The surface covered by this antibody Fv is a mixed one: helices and loops where acidic side chains sit beside greasy leucines and a proline, with an arginine and a glutamine toward one side. It belongs to a MoaD/ThiS family protein from Myxococcia.

Target sequence: MRVGFYATLRKIVGTKYVEFPFSEEPALRQVIDAVLLAYPELSDELLDESGEFSHRIHLMVDGRSSKWLPGGLDTVVTTDQTIEFFPAVAGG

Starting binder, heavy then light chain: VH: EVKLEESGGGLVQPGRSMKLSCVASGFNFTYSRLNWVRQSPEKGLEWIAQIRSKKRNYETYYSDSVKGRFTISRDDSKSSVYLQMKNLRSEDMGIYYCTWGPPIPINWGQGTSVTVSS VL: DVVMTQTPLSLPVSLGDQASISCRSSQSLVGSYGYRNLHWYLQKPGQSPKLLIHRASNRVSGVPDRFSGSGSGTDFTLKISRVEAEDLGVYFCSQSLKTSATFGGGTKLELK

Residues are numbered sequentially along each chain. Binder residues are always labelled heavy or light, and unlabelled residues are the target's. At the start, the heavy chain lay over I12, P40, E41 and the acidic run D44 and E45, with its third loop reaching L37 and L47. The light chain covered R29, D33, E52, F53 and L73. Each effect on binding is a computed judgment, drawn from how a structure prediction model rated the interface; the structures are computed too, and nothing here was measured.

Each step makes its edits on the best design so far, called the parent.

### Step 1: heavy R56N/light Y33N

Heavy R56, in CDR-H2, packed on D44 and hydrogen-bonded to its backbone, though the target's own R56 lay close by with the same charge. Light Y33, in CDR-L1, packed on E52, F53 and L73, while its backbone hydrogen-bonded to R29 and E52. Judged against the parent, R56N/Y33N was predicted to confer diminished binding to the target, so the parent stayed. The model offered no dependable placement for the new side chains. One plausible cause is the loss of heavy R56's positive charge beside acidic D44.

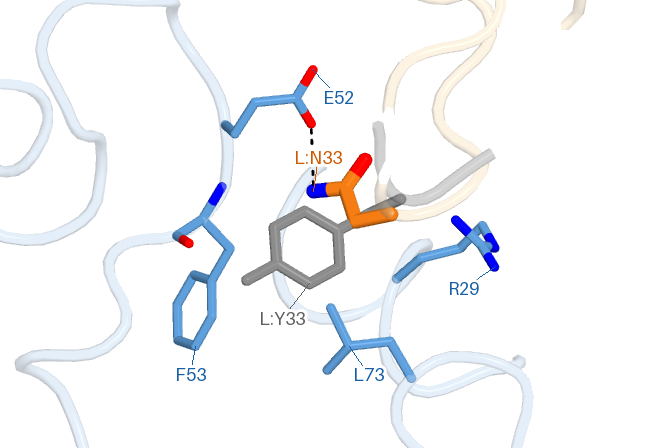
Light Y33N, with the old side chain in gray, the new one in orange and the target's R29, E52, F53 and L73 in blue. Only one of the repeated predictions is pictured each time, with dashes for its possible hydrogen bonds; the discussion ignores those that don't recur across predictions.

### Step 2: heavy S32R/light Y33L

Heavy S32, in CDR-H1, made only marginal contact with E41. Light Y33 held the E52, F53 and L73 patch described above. Introducing S32R/Y33L was predicted to lower binding to the target, and the parent was kept. The pose was too uncertain to read new contacts from it. Leucine has neither an aromatic ring nor a polar group, which may suit this partly charged patch poorly.

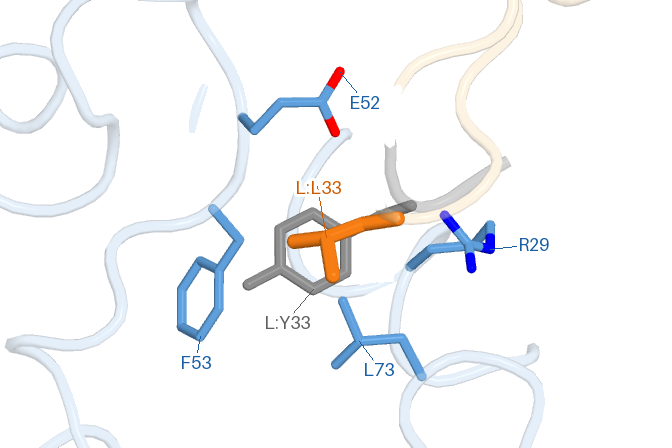
Light Y33L beside the target's R29, E52, F53 and L73.

### Step 3: heavy Y31D/heavy K55R

Heavy Y31, in CDR-H1, packed on I12 and E41. Heavy K55, in CDR-H2, formed a salt bridge with E45. The binder with Y31D/K55R was predicted to underperform the parent, which went forward unchanged. No trustworthy contacts could be assigned to either new residue. K55R preserved the positive charge, but Y31D put an acid near acidic E41, where repulsion is a likely cost.

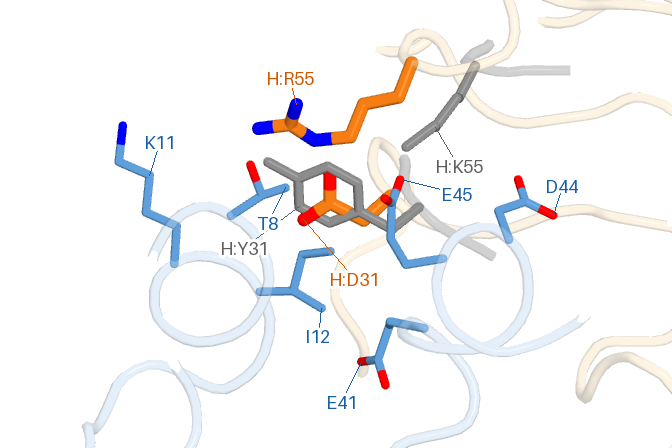
Heavy Y31D and K55R near the target's T8, K11, I12, E41, D44 and E45.

### Step 4: heavy Y31W/light Y35M

Heavy Y31 again packed on I12 and E41. Light Y35, in CDR-L1, packed on R29. In the model's view, Y31W/Y35M was a loss for binding, and the parent remained in place. The interface was again poorly defined. Y31W kept an aromatic ring whereas Y35M removed one, so the missing ring beside R29 may have mattered, but the two edits were not separated.

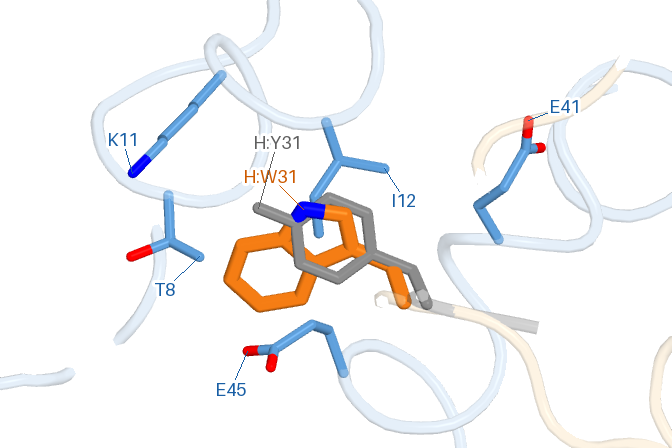
Heavy Y31W near the target's T8, K11, I12, E41 and E45.

### Step 5: heavy K55D/heavy R56D

Both edits fell in CDR-H2. Heavy K55 paired with E45, and heavy R56 lay against D44. Judged against the parent, K55D/R56D was predicted to confer diminished binding to the target, and neither edit was carried forward. The model could not place the altered loop with confidence. The likely reason is charge: two basic residues became two acids facing an acidic stretch.

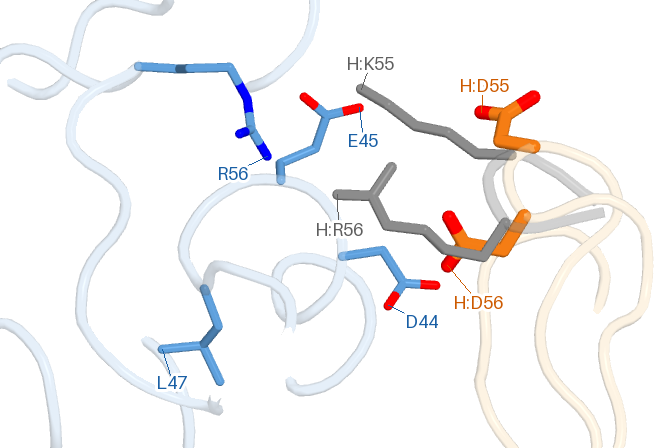
Heavy K55D and R56D, laid onto the earlier design's pose, near the target's D44, E45, L47 and R56.

### Step 6: heavy S32R/heavy R56Y

Heavy S32 sat at the edge of E41, and heavy R56 packed on D44. Introducing S32R/R56Y was predicted to lower binding to the target, so the parent held. The new contacts could not be resolved. Tyrosine is aromatic but uncharged, so R56Y probably gave up a favorable attraction to D44. The arginine gained at heavy 32, near E41, evidently did not make up for the loss.

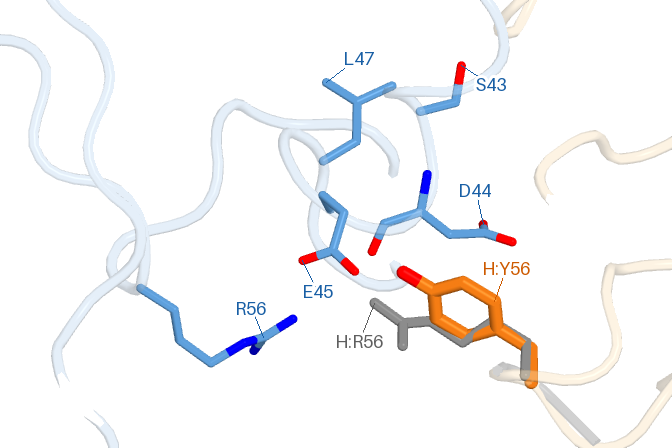
Heavy R56Y, laid onto the earlier design's pose, near the target's S43, D44, E45, L47 and R56.

### Step 7: heavy W100F/light G34R

Heavy W100, in CDR-H3, packed on P40 and E41. Light G34, in CDR-L1, only grazed R29. The binder with W100F/G34R was predicted to match the parent, and the parent was retained. Heavy F100 still packed on P40 but lost E41, while light R34 gained a salt bridge with D74. Some contacts from heavy Y31 and light Y33 disappeared. The new charge pair may have offset these losses.

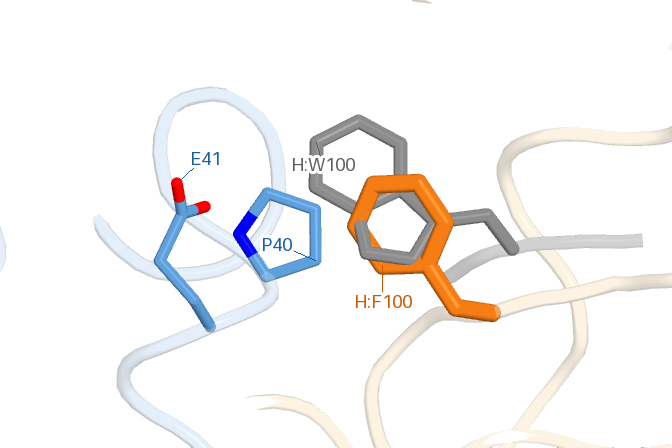
Heavy W100F against the target's P40 and E41.

### Step 8: heavy G101Y/light S32N

Heavy G101, in CDR-H3, came just within reach of P40. Light S32, in CDR-L1, packed on E52 and hydrogen-bonded to it through its backbone. In the model's view, G101Y/S32N was a loss for binding, and the parent did not change. No reliable arrangement emerged. Tyrosine is far bulkier than glycine, so crowding at heavy 101 is a reasonable suspicion, though not an isolated one.

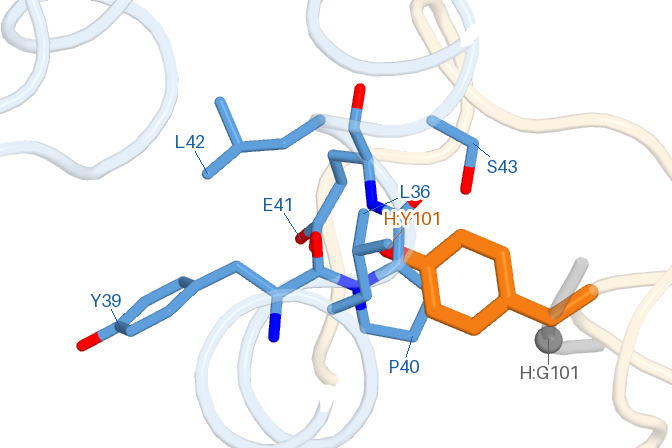
Heavy G101Y, laid onto the earlier design's pose, near the target's L36, Y39, P40, E41, L42 and S43.

### Step 9: heavy S53T/light Y33N

Heavy S53, in CDR-H2, hydrogen-bonded to D44. Light Y33 had its packing on E52, F53 and L73 and its backbone bonds to R29 and E52. Judged against the parent, S53T/Y33N was predicted to confer no change in binding to the target, and the parent stood. Heavy T53 kept the bond to D44, as expected of another hydroxyl side chain. Light N33 kept only the backbone bond to R29, yet the overall prediction held level.

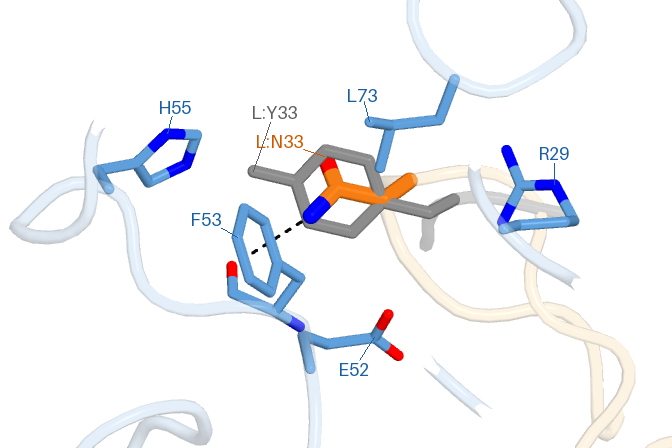
Light Y33N near the target's R29, E52, F53, H55 and L73.

### Step 10: heavy R56K/heavy P103G

Heavy R56 packed on D44 and bonded to its backbone, close to the target's R56. Heavy P103, in CDR-H3, packed on L47. Introducing R56K/P103G was predicted to raise binding to the target by a large margin, and this design became the parent. Heavy K56 kept its packing on D44 but not the hydrogen bond, heavy G103 had no lasting contact, and light Y33 lost some of its own. The contacts do not explain the gain, nor which edit drove it.

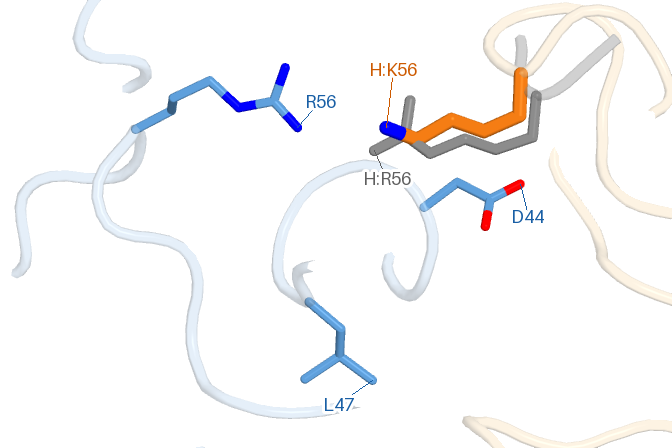
Heavy R56K near the target's D44, L47 and R56.

### Step 11: heavy K56R/heavy P102A

This step restored arginine at heavy 56, where lysine packed on D44. Heavy P102, in CDR-H3, packed on L36 and P40. The binder with K56R/P102A was predicted to underperform the parent, so lysine and proline stayed. Heavy R56 actually gained a salt bridge with E49 and hydrogen bonds to the backbones of D44 and L47, and heavy A102 still touched L36 and P40. The listed contacts therefore do not account for the loss.

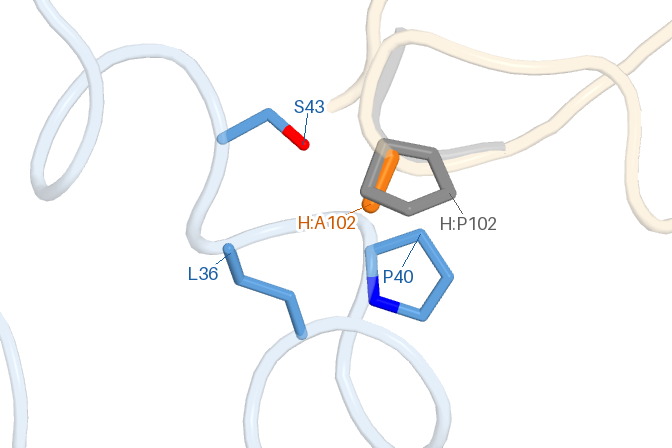
Heavy P102A near the target's L36, P40 and S43.

### Step 12: heavy Y31W/light S32L

Heavy Y31 packed on I12 and E41. Light S32 packed on E52 and bonded to it through its backbone. In the model's view, Y31W/S32L was a loss for binding, and the parent was left alone. Heavy W31 shifted to T8, K11 and I12, giving up E41. Light L32 kept its backbone bond but not its packing. Leucine's nonpolar side chain probably had little to offer charged E52.

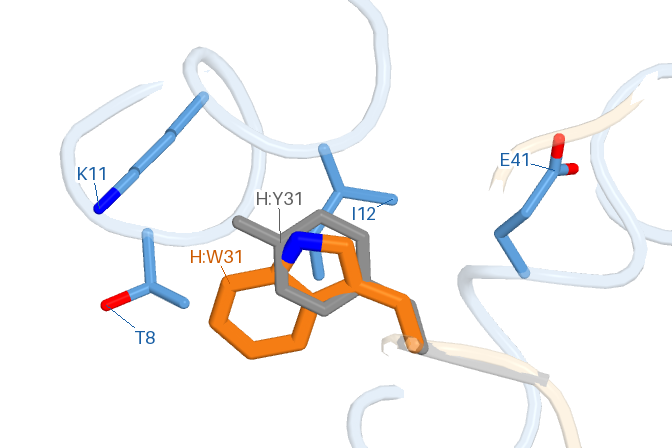
Heavy Y31W near the target's T8, K11, I12 and E41.

### Step 13: heavy P102A/heavy I106V

Both edits were in CDR-H3, where heavy P102 packed on L36 and P40 and heavy I106 packed on L37. Judged against the parent, P102A/I106V was predicted to confer much diminished binding to the target, and the parent was kept. Heavy A102 held its contacts, but heavy V106 hardly reached L37. Valine's smaller side chain may have left that greasy contact underfilled. Light Y33 and N37 gained contacts, without rescuing the prediction.

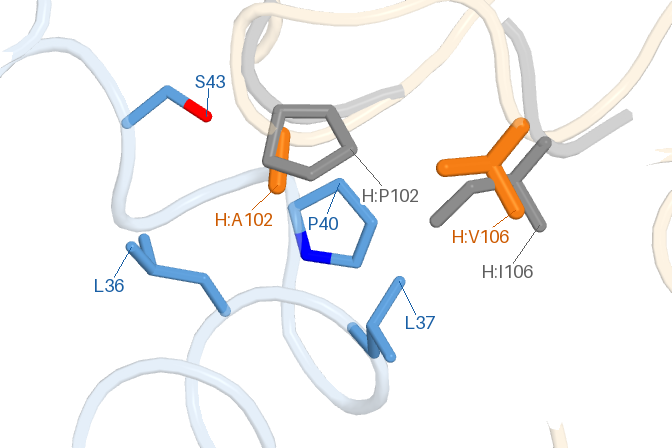
Heavy P102A and I106V near the target's L36, L37, P40 and S43.

### Step 14: heavy I106F/light G31H

Heavy I106 packed on L37, while light G31, in CDR-L1, scarcely met E52. Introducing I106F/G31H was predicted to lower binding to the target, and the parent persisted. Heavy F106 still packed on L37, and light H31 now packed on E52. Nothing in these contacts explains the decline.

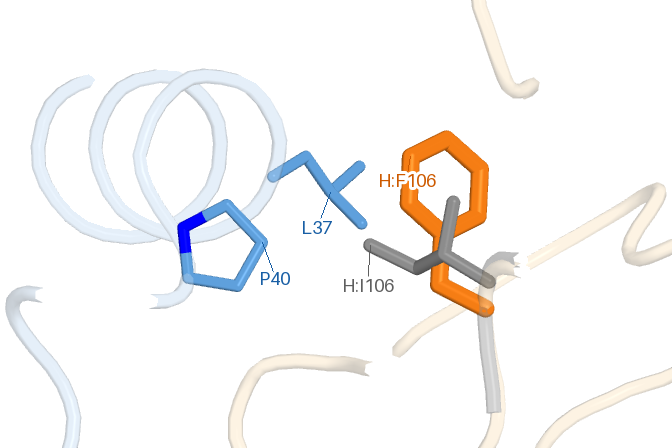
Heavy I106F near the target's L37 and P40.

### Step 15: heavy K55D/light Y33N

Heavy K55 made its salt bridge with E45. Light Y33 now packed on R29 and bonded to it through its backbone. The binder with K55D/Y33N was predicted to underperform the parent, which again went forward. Light N33 gained contacts with E52, but heavy D55 faced E45 with like charge, and heavy R33 and S53 each lost a contact nearby. Repulsion at heavy 55 is the likeliest reason.

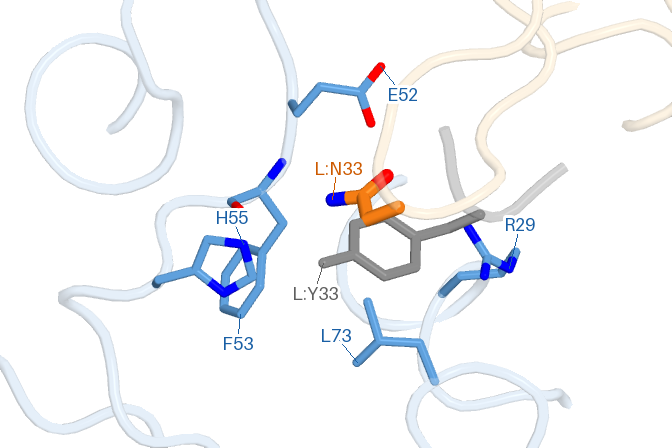
Light Y33N near the target's R29, E52, F53, H55 and L73.

### Step 16: light Y35F/light R55S

Light Y35 packed on R29 and D33, and its side chain hydrogen-bonded to the backbone of R29. Light R55, in CDR-L2, formed a salt bridge with D33. In the model's view, Y35F/R55S was a gain for binding, and both edits entered the parent. Light F35 packed on D33, L36 and L37, light S55 hydrogen-bonded to D33, and light R36 gained a salt bridge with E52. Phenylalanine, lacking tyrosine's hydroxyl, probably suited the leucines better.

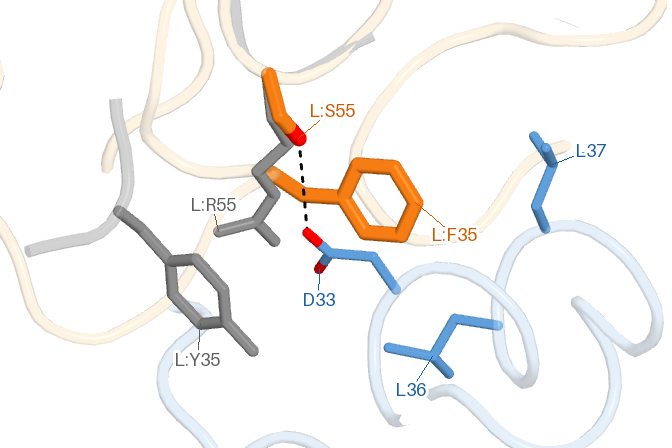
Light Y35F and R55S near the target's D33, L36 and L37, with the old binder laid onto the new pose.

### Step 17: light G31S/light Y33Q

Light G31 had no stable contact, and light Y33 packed on E52 and F53. Judged against the parent, G31S/Y33Q was predicted to confer improved binding to the target, and it became the new parent. Light S31 hydrogen-bonded to E52. Light Q33 kept the packing and added a side-chain bond to the backbone of F53, though light F35 lost its contacts with L36 and L37. The added polar groups probably suited this region.

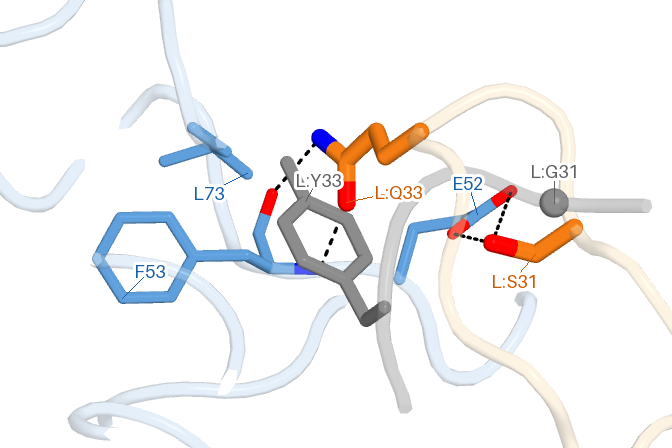
Light G31S and Y33Q near the target's E52, F53 and L73, with the old binder laid onto the new pose.

### The final design

The last parent was the best design overall, predicted to bind far better than the start. It carried heavy R56K/P103G and light G31S/Y33Q/Y35F/R55S.

Final binder, heavy then light chain: VH: EVKLEESGGGLVQPGRSMKLSCVASGFNFTYSRLNWVRQSPEKGLEWIAQIRSKKKNYETYYSDSVKGRFTISRDDSKSSVYLQMKNLRSEDMGIYYCTWGPGIPINWGQGTSVTVSS VL: DVVMTQTPLSLPVSLGDQASISCRSSQSLVSSQGFRNLHWYLQKPGQSPKLLIHSASNRVSGVPDRFSGSGSGTDFTLKISRVEAEDLGVYFCSQSLKTSATFGGGTKLELK

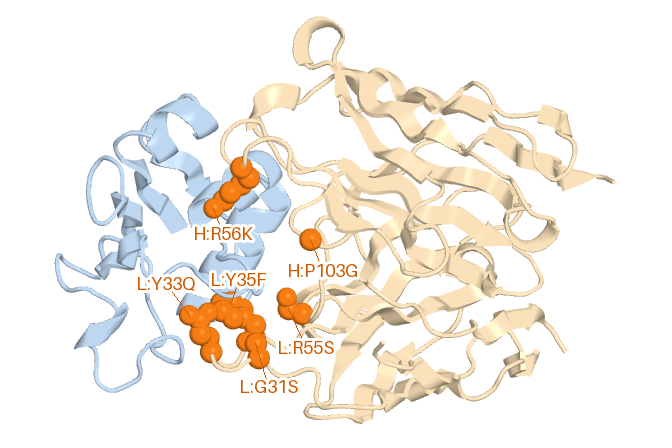
The whole final complex, with the target in pale blue, the binder in pale orange and the side chains that differ from the start as orange spheres.

### What this target wants from a binder

The predictions favor a heavy chain that brings positive charge to the acidic stretch. Lysine at heavy 55 meets E45, and aspartate there fared worse both times. At heavy 56, lysine was in the design that gained most and ended paired with E49; asparagine, aspartate, tyrosine and a return to arginine all came with losses, though always beside another edit. Heavy 53 wants a hydroxyl for D44.

Around I12, P40 and L37, the heavy chain needs fitted, mostly nonpolar contacts. Tyrosine is favored at heavy 31 over tryptophan or aspartate, an aromatic ring at heavy 100, proline at heavy 102 and isoleucine at heavy 106. Bulk at heavy 101 is best avoided, with the caution that it was tried only once and in company.

The light chain wants small or polar side chains near E52 and F53: serine at 31 and 32, and glutamine at 33, where asparagine was neutral at best and leucine did worse. Light 35 favors an aromatic ring, phenylalanine above all, and light 55 accepts a serine facing D33. Most edits were tried in pairs, so these preferences are leads to test, not settled rules.